The target is a Sel1-like repeat-containing serine/threonine protein kinase from Catenulispora, and the sequence used here may be just one domain of it. The site is a mostly helical surface that mixes charged and polar side chains with nonpolar and aromatic ones. The binder is a 66-residue minibinder that meets it with two helices and the loop between them.

Target sequence: MWHLHEQEHIARWQAAAADGDIEAMLHLAHAAKHHDPAEAERWLRTATDLGSLEAAHKLGVMLCHRGDPETGEDFVHRAAIGGYQDAIATMGQFCERRGDLEGADAWFCKVSADDDSS

Starting binder sequence: QLNLSAKDARELYERVWYDFLYFALYASDDFFADPEERREKRRERQKKFREFPELLREIRAVIAAQ

Predicted starting complex, target first:
Amino acid sequence: MWHLHEQEHIARWQAAAADGDIEAMLHLAHAAKHHDPAEAERWLRTATDLGSLEAAHKLGVMLCHRGDPETGEDFVHRAAIGGYQDAIATMGQFCERRGDLEGADAWFCKVSADDDSS
Amino acid sequence: QLNLSAKDARELYERVWYDFLYFALYASDDFFADPEERREKRRERQKKFREFPELLREIRAVIAAQ
């Protein structure tokens, strides 16, 4: 059943994404990420170019996972300085990984469980 | 406290680190859940974002003890 519902959503998202709808681009990237990662990346890049902080974060994480952490961290950093909460937490983790505990704590202080402003 | 060799602790650190990246990429996207379920999953995601740093820090302490 989810397969049938997803197909109906994909057609609507494709039309909305053609009109510049960032949320539709994020949905299309999510739908494509396992079977067509290149398509997922293209949607994430398009949404990032239009100013989506969530897309920049996901694109950055995708690049880190693929073994390009220098480029990936740059995208995550852009999303974090823009205030996207998941990206702020991810920057804290990057600092933690390199042993910069003061930097990690500084980033984590900006993250709140109940704060959805960003 | 973990009781691992430095080599095993470094391998565990890398595994947990890549699990975190995988989690960050996929766990925030439940596009088909209703709004209340999405909010609950968001809270779970935020909790894990706090828990991963504590685990990684603990593993790094084992590595540093060598």
């Amino acid at each position: 059943m989810w397969h049938l519902h997803e197909q109906e959503h994909i057609a609507r998202w494709q039309a909305a994404a053609a009109d510049g709808d960032i949320e539709a681009m994020l949905h299309l990237a999510h739908a494509a990420k396992h079977h067509d990662p290149a398509e997922a990346e293209r949607w994430l890049r398009t949404a990032t170019d239009l100013g989506s902080l969530e897309a920049a974060h996901k694109l950055g994480v995708m690049l880190c996972h693929r073994g390009d952490p220098e480029t990936g961290e740059d995208f995550v950093h852009r999303a974090a300085i823009g205030g996207y909460q998941d990206a702020i937490a991810t920057m804290g983790q990057f600092c933690e990984r390199r042993g910069d505990l003061e930097g990690a704590d500084a980033w984590f202080c900006k993250v709140s469980a109940d704060d959805d402003s960003s | 406290q973990l009781n691992l060799s430095a080599k095993d602790a470094r391998e565990l650190y890398e595994r947990v680190w890549y699990d975190f990246l995988y989690f960050a990429l996929y766990a925030s996207d439940d596009f088909f859940a209703d709004p209340e379920e999405r909010r609950e999953k968001r809270r779970e995601r935020q909790k894990k974002f706090r828990e991963f740093p504590e685990l990684l820090r603990e593993i790094r302490a084992v590595i540093a003890a060598q």

Every structure and every effect on binding described here is a computed prediction, and none is measured. Each step edits the parent sequence, meaning the best binder so far, and is compared with it.

Step 1 is R50A, in the binder's second helix, where the arginine only grazes target A113. Predicted affinity is essentially unchanged, and the parent sequence stays. A50 has no lasting contact, and binder R57 loses its salt bridge to target D105. The arginine seems to contribute little from this position.

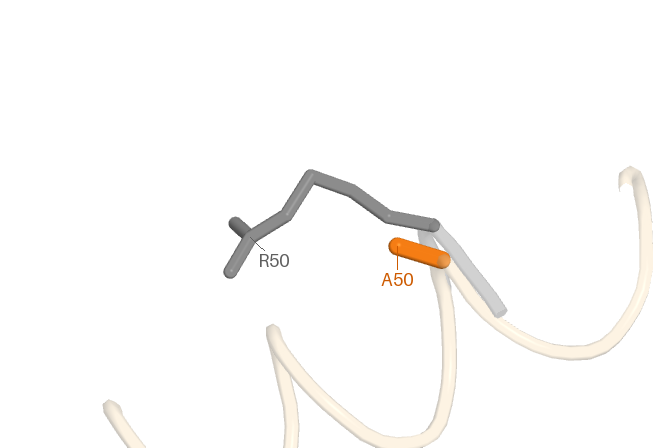
R50A with the old binder laid onto the new pose, the old side chain gray and the new one orange, and no target residue (blue in the close-ups) near enough to draw. Dashes in these pictures mark polar contacts in a single prediction; the discussion ignores those that don't recur across predictions.

Step 2, P53R, replaces a second-helix proline that rests against target Q93 and F108. Predicted affinity is much higher, and this variant becomes the parent sequence. R53 keeps the F108 contact, although binder F32 leaves target H9 and binder R60 loses its salt bridge to target E96. Removing a proline probably steadies the helix, and a long, positive side chain suits an aromatic ring with acidic neighbors.

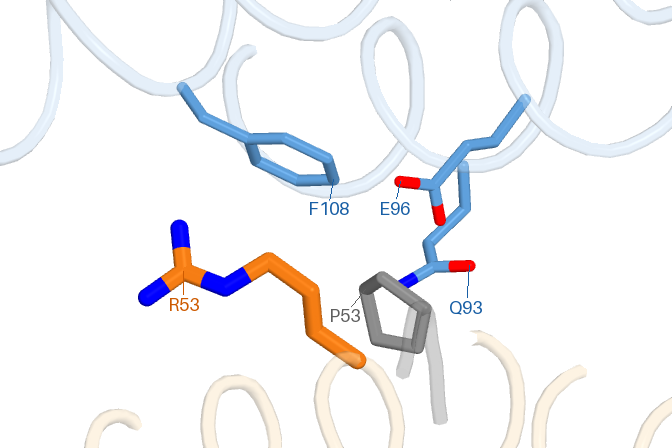
P53R with target Q93, E96 and F108.

Farther along that helix, step 3 makes R60Y. The arginine donates a hydrogen bond to the backbone of target E96. The result is a much lower predicted affinity, so the edit is dropped. The variant cannot be placed reliably on the target, which leaves its contacts unknown. Tyrosine may be a poor substitute for a flexible, positive donor beside this acidic residue.

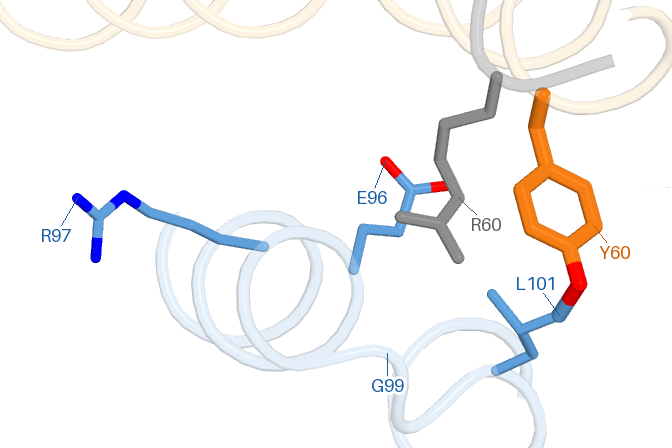
R60Y with target E96, R97, G99 and L101.

Step 4 is F31Y+Q46N. F31, in the binder's loop, lies against target H27 and H30, while Q46 in the second helix has no regular partner. Predicted affinity falls steeply, and neither edit is kept. The binding mode becomes uncertain, and the contacts do not explain why such modest changes cost so much.

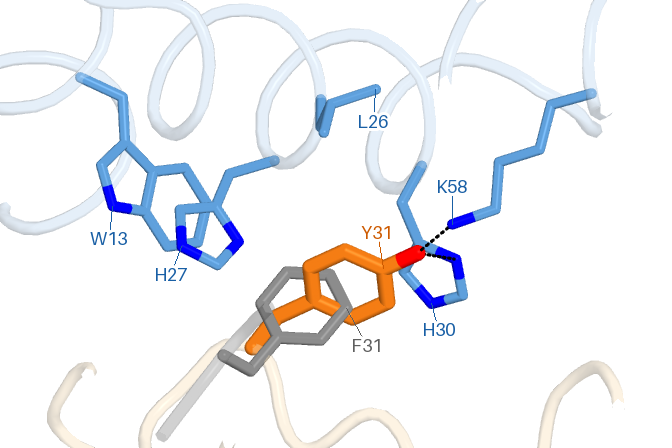
F31Y with target W13, L26, H27, H30 and K58.

Step 5 combines W17E+L25M+F49R+R53K. In the first helix, W17 covers target Q93, F94 and R97, and L25 sits against target K58 and M62, with a backbone hydrogen bond to K58. In the second, F49 contacts target D86 and A89, and R53 contacts target F108. Predicted affinity is far lower, and the set is discarded.

The binder shifts position. E17 forms a hydrogen bond to target Q93 and a salt bridge to R97, and M25 meets target H57, K58 and V61. R49 and K53 find no stable partners, and binder F20 and A24 lose their contacts. Giving up aromatic surface on both helices is a plausible cause, though the edits cannot be separated here.

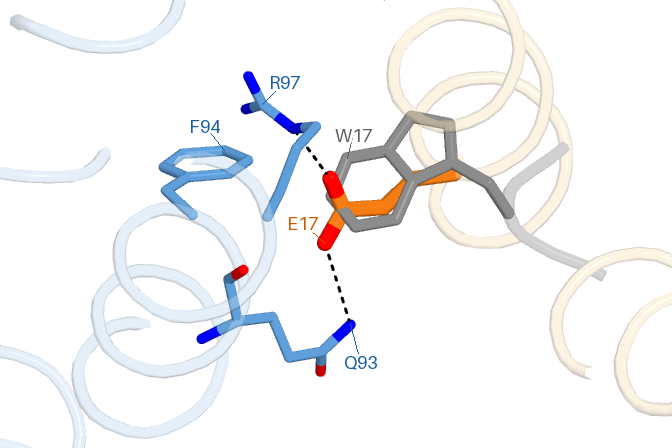
W17E, one of the edits in this step, with target Q93, F94 and R97.

Step 6 takes W17E alone, again replacing the ring that spans target Q93, F94 and R97. This also gives a much lower predicted affinity, and W17 stays. The glutamate makes the same hydrogen bond and salt bridge, but no longer touches F94. Binder E14 loses its own bridge to R97, and binder A24 leaves target V61. The new charge pair apparently just displaces an existing one, without making up for the tryptophan's broad surface.

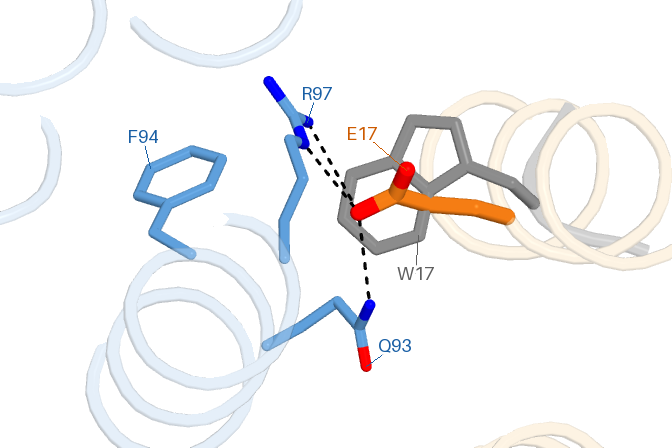
W17E with target Q93, F94 and R97.

In step 7, F20G removes a first-helix ring that leans on target T90 and Q93. Predicted affinity is lower, and the parent sequence is retained. Glycine makes only a glancing contact with Q93, and new hydrogen bonds from binder Y13 and Y26 do not compensate. The edit probably leaves a gap at the interface, and glycine also tends to loosen helices.

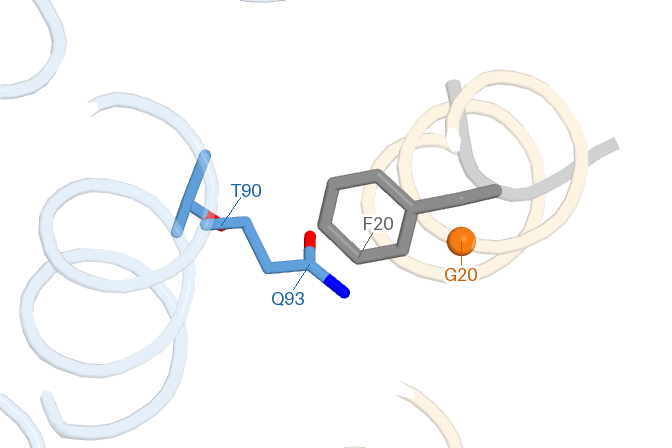
F20G with target T90 and Q93.

Step 8 is L25M+Y26K+R45K+L56W. L25 contacts target K58 and M62, and its neighbor Y26 contacts target K33 and H34. On the second helix, R45 forms a salt bridge with target D86, and L56 brushes target Q93. The combination has far lower predicted affinity and is set aside. No dependable placement emerges. K26 could be repelled by target K33, or W56 could be too bulky, but neither is tested alone.

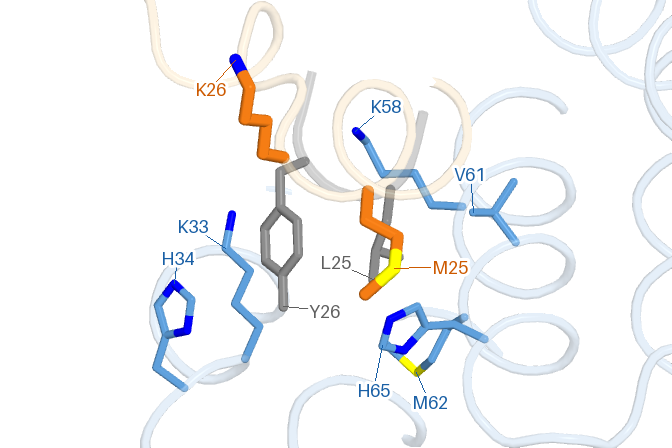
L25M and Y26K with target K33, H34, K58, V61, M62 and H65.

Step 9, L21E, changes a first-helix leucine nestled against target V61 and H65. Predicted affinity drops sharply, so the leucine remains. The modelled complex is too uncertain to show new contacts. A likely reason is that a carboxylate pressed against valine sheds water without gaining a charged partner.

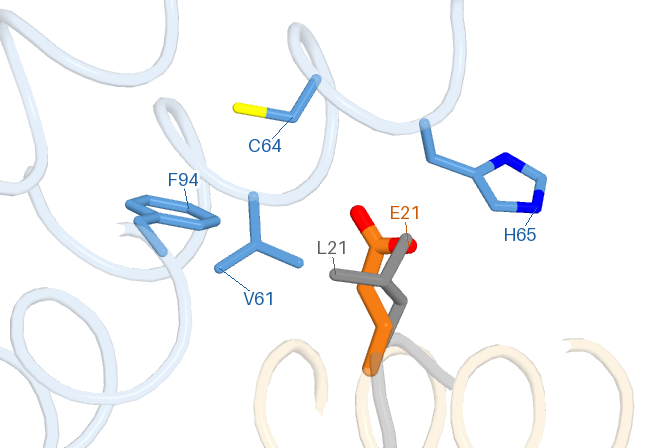
L21E laid onto the earlier design's pose, with target V61, C64, H65 and F94.

Step 10 pairs F20W+R45Y, altering the ring on target T90 and Q93 and the arginine that bridges to target D86. Predicted affinity is much lower, and both edits are dropped. The binder's position is unresolved. Tyrosine cannot form the salt bridge, and tryptophan may crowd the space that phenylalanine fills, so either could be responsible.

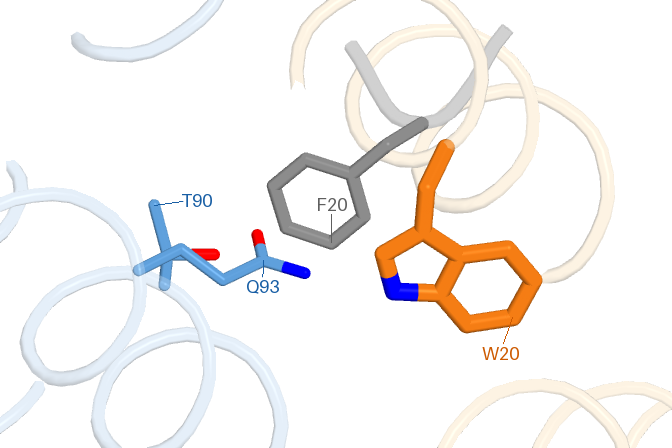
F20W with target T90 and Q93.

Step 11 is Y26W+D30P. Y26 ends the first helix against target K33 and H34, and D30 in the loop has no persistent contact. A large fall in predicted affinity leaves the parent sequence in place. With no trustworthy complex to inspect, the larger ring and an altered loop are both possible causes.

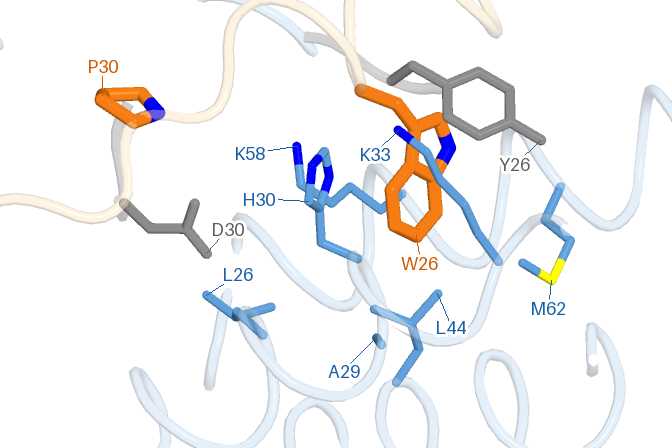
Y26W and D30P with target L26, A29, H30, K33, L44, K58 and M62.

Step 12 changes only that loop aspartate, which has no regular target partner, with D30W. Here too predicted affinity is far lower, and D30 is kept. The variant has no well-defined binding mode, and the parent's contacts offer no explanation. Aspartate often helps shape turns, so its role may be to organize the loop.

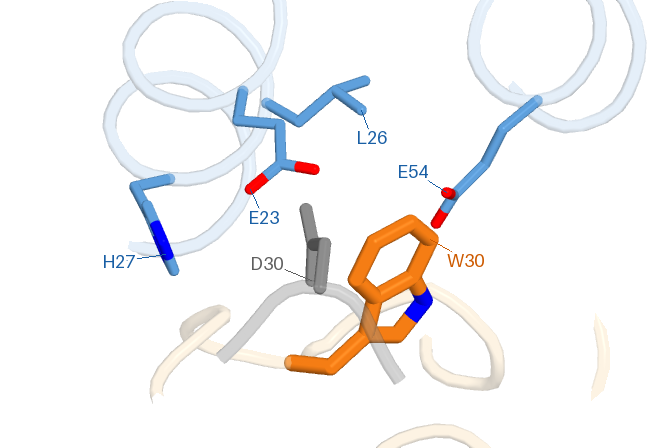
D30W laid onto the earlier design's pose, with target E23, L26, H27 and E54.

Step 13 makes W17K+R57H. W17 lies across target Q93, F94 and R97, while R57 in the second helix forms salt bridges with target E96 and D105. Predicted affinity comes out much lower, and the pair is discarded. The placement is unreliable, but chemistry suggests a cost at each position. Lysine brings a positive charge near target R97, and histidine is shorter than arginine and usually neutral.

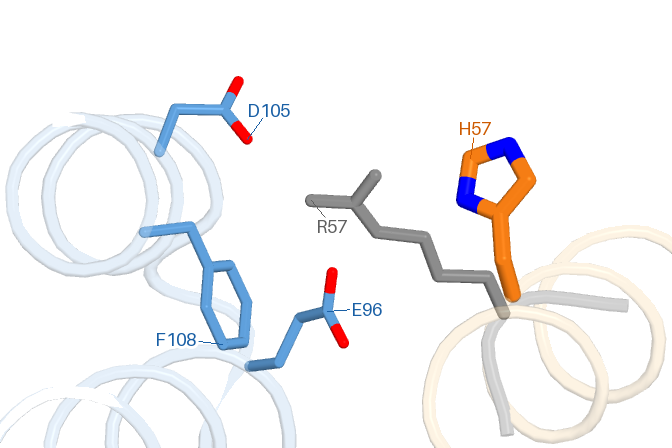
R57H laid onto the earlier design's pose, with target E96, D105 and F108.

Step 14 is D30I+R38H+L56N+R57Y. Loop residue D30 and second-helix R38 have no lasting contacts, L56 skims target Q93, and R57 bridges to target E96 and D105. Predicted affinity is far below the parent's, so nothing carries forward. Again the binder cannot be positioned with confidence. The result fits a need for D30 or for the charge of R57, without distinguishing between them.

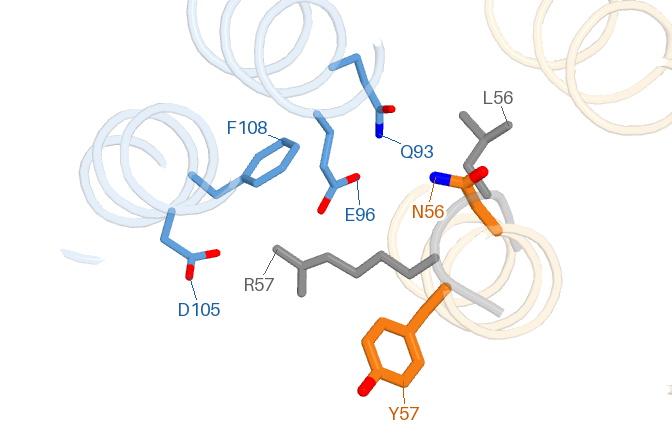
R57Y and L56N laid onto the earlier design's pose, with target Q93, E96, D105 and F108.

Step 15 brings L25F+Q46M. L25 touches target K58 and M62 and hydrogen-bonds through the backbone to K58, whereas Q46 has no regular partner. Predicted affinity is higher, and both edits enter the parent sequence.

F25 keeps the leucine's interactions and also reaches target H30, K33 and L44. M46 settles against target Q85, D86 and V111, and binder Y26 now hydrogen-bonds to target H34. Each new side chain seems to fill space that was underused, though their separate contributions are unknown.

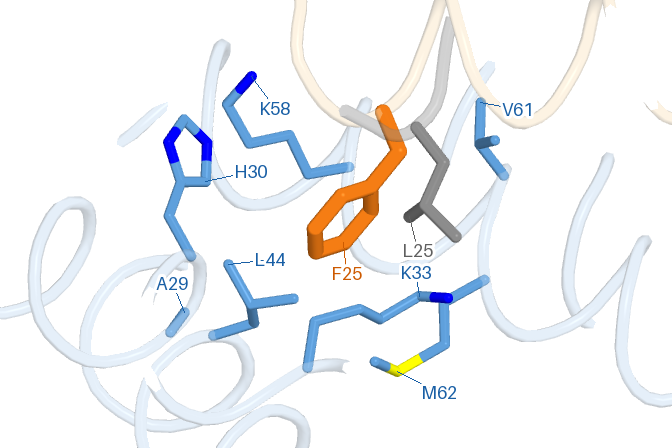
L25F with target A29, H30, K33, L44, K58, V61 and M62.

Step 16, Y26E, replaces the tyrosine that now lies against target H30 and K33 and hydrogen-bonds to H34. There is no appreciable change in predicted affinity, and Y26 stays. E26 forms a salt bridge with K33 but gives up the histidine contacts, and binder S28 loses a hydrogen bond to target E54. The charge pair appears to be a roughly even trade for what is lost.

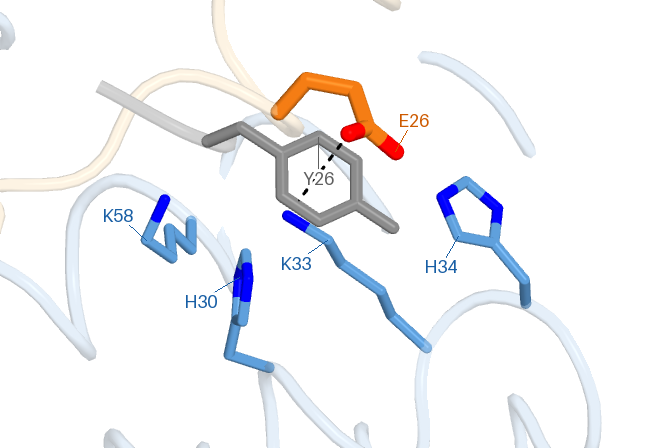
Y26E with target H30, K33, H34 and K58.

Step 17 is K7E+Y22D+D29G+F31E. In the first helix, K7 has no stable contact and Y22 grazes target H34. In the loop, D29 lightly touches target E54 and Y84, and F31 now rests on target E23. Together the edits give a higher predicted affinity, and all of them are carried forward.

D22 gains a hydrogen bond to target H65, E31 remains against target E23, and E7 and G29 make no lasting contacts. Binder D30 now hydrogen-bonds to target Y84, although it also comes close to the like charge of target E54. Glycine may let the loop settle differently, and the new hydrogen bonds may help, but no single edit can be credited.

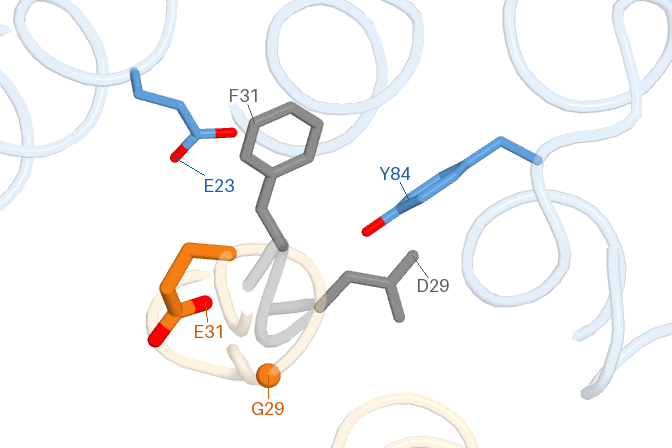
F31E and D29G with target E23 and Y84.

Step 18 makes R53K alone. In this parent sequence, R53 rests on target E96 and F108 and forms salt bridges with E96 and D105. Predicted affinity is about level, and arginine is retained. Lysine keeps the D105 bridge and the F108 contact, which suggests that either long, positive side chain can serve here.

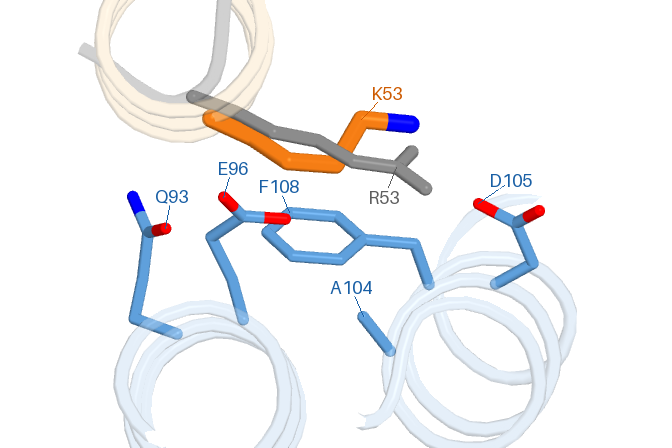
R53K with target Q93, E96, A104, D105 and F108.

Step 19 combines Y18F+F20Y+L21R+R43Q. Along the first helix, Y18 touches target H65, F20 touches target T90 and Q93, and L21 touches target V61, C64 and H65. R43 in the second helix just reaches target D116. Predicted affinity is much lower, and the parent sequence stands.

The binder moves, leaving F18 and Q43 without steady partners and Y20 against target Q93 and F108. R21 ends up near the like charge of target R97, and binder A24 leaves target V61. As in step 9, putting a charge at position 21 is a likely culprit, though here it is not isolated.

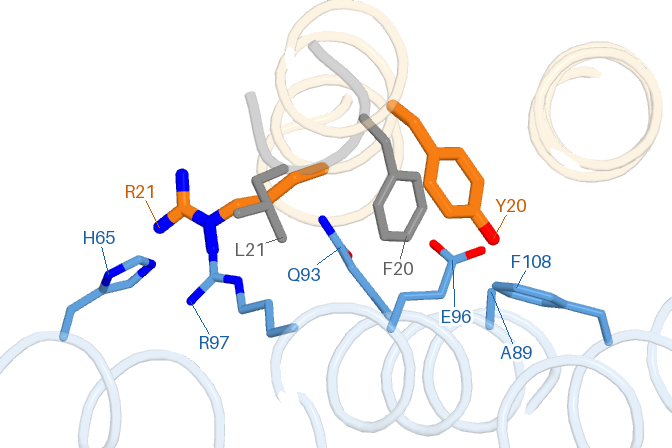
L21R and F20Y, with the old binder laid onto the new pose, and target H65, A89, Q93, E96, R97 and F108.

The best design overall is the one from step 17, carrying K7E+Y22D+L25F+D29G+F31E+Q46M+P53R. Its predicted affinity is much higher than that of the starting binder, and its interface is modelled with confidence.

Final binder sequence: QLNLSAEDARELYERVWYDFLDFAFYASGDEFADPEERREKRRERMKKFREFRELLREIRAVIAAQ

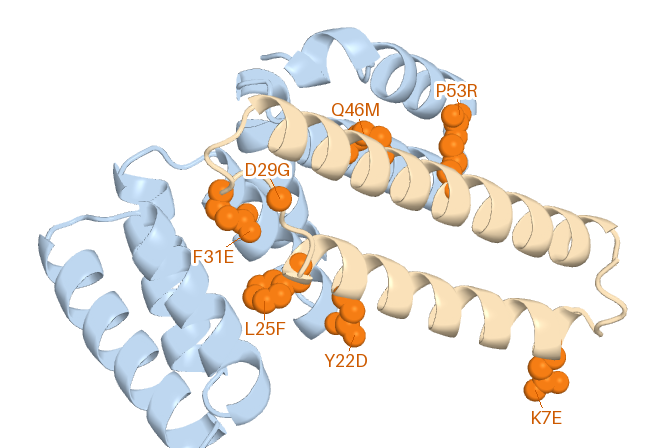
The whole final complex, with the target pale blue, the binder pale orange and the side chains that differ from the start as orange spheres.

For this target, the predictions favor a first helix with a nonpolar and aromatic face. Binder W17 covers target Q93, F94 and R97, F20 sits on target T90 and Q93, and L21 meets target V61, C64 and H65. F25 fills the space around target H30, K33, L44, K58 and M62, though its support comes from a paired edit. At the margins, polar residues fit: binder E14 pairs with target R97, D22 hydrogen-bonds to target H65, and position 26 accepts tyrosine or glutamate.

On the second helix, the predictions favor long, positive side chains facing the target's acids. Position 53 takes arginine or lysine near target D105 and F108, binder R57 and R60 engage target E96, and binder R45 pairs with target D86. Binder M46 and F49 add nonpolar contact around target D86, A89 and V111.

The clearest things to avoid in the binder are glutamate at 17 or 21, glycine at 20, proline at 53, tyrosine at 60 and tryptophan in place of D30. Each has lower predicted affinity in a single-edit comparison, even glutamate at 17, which gains a salt bridge, and tryptophan at 30, which replaces a residue that had no steady contact.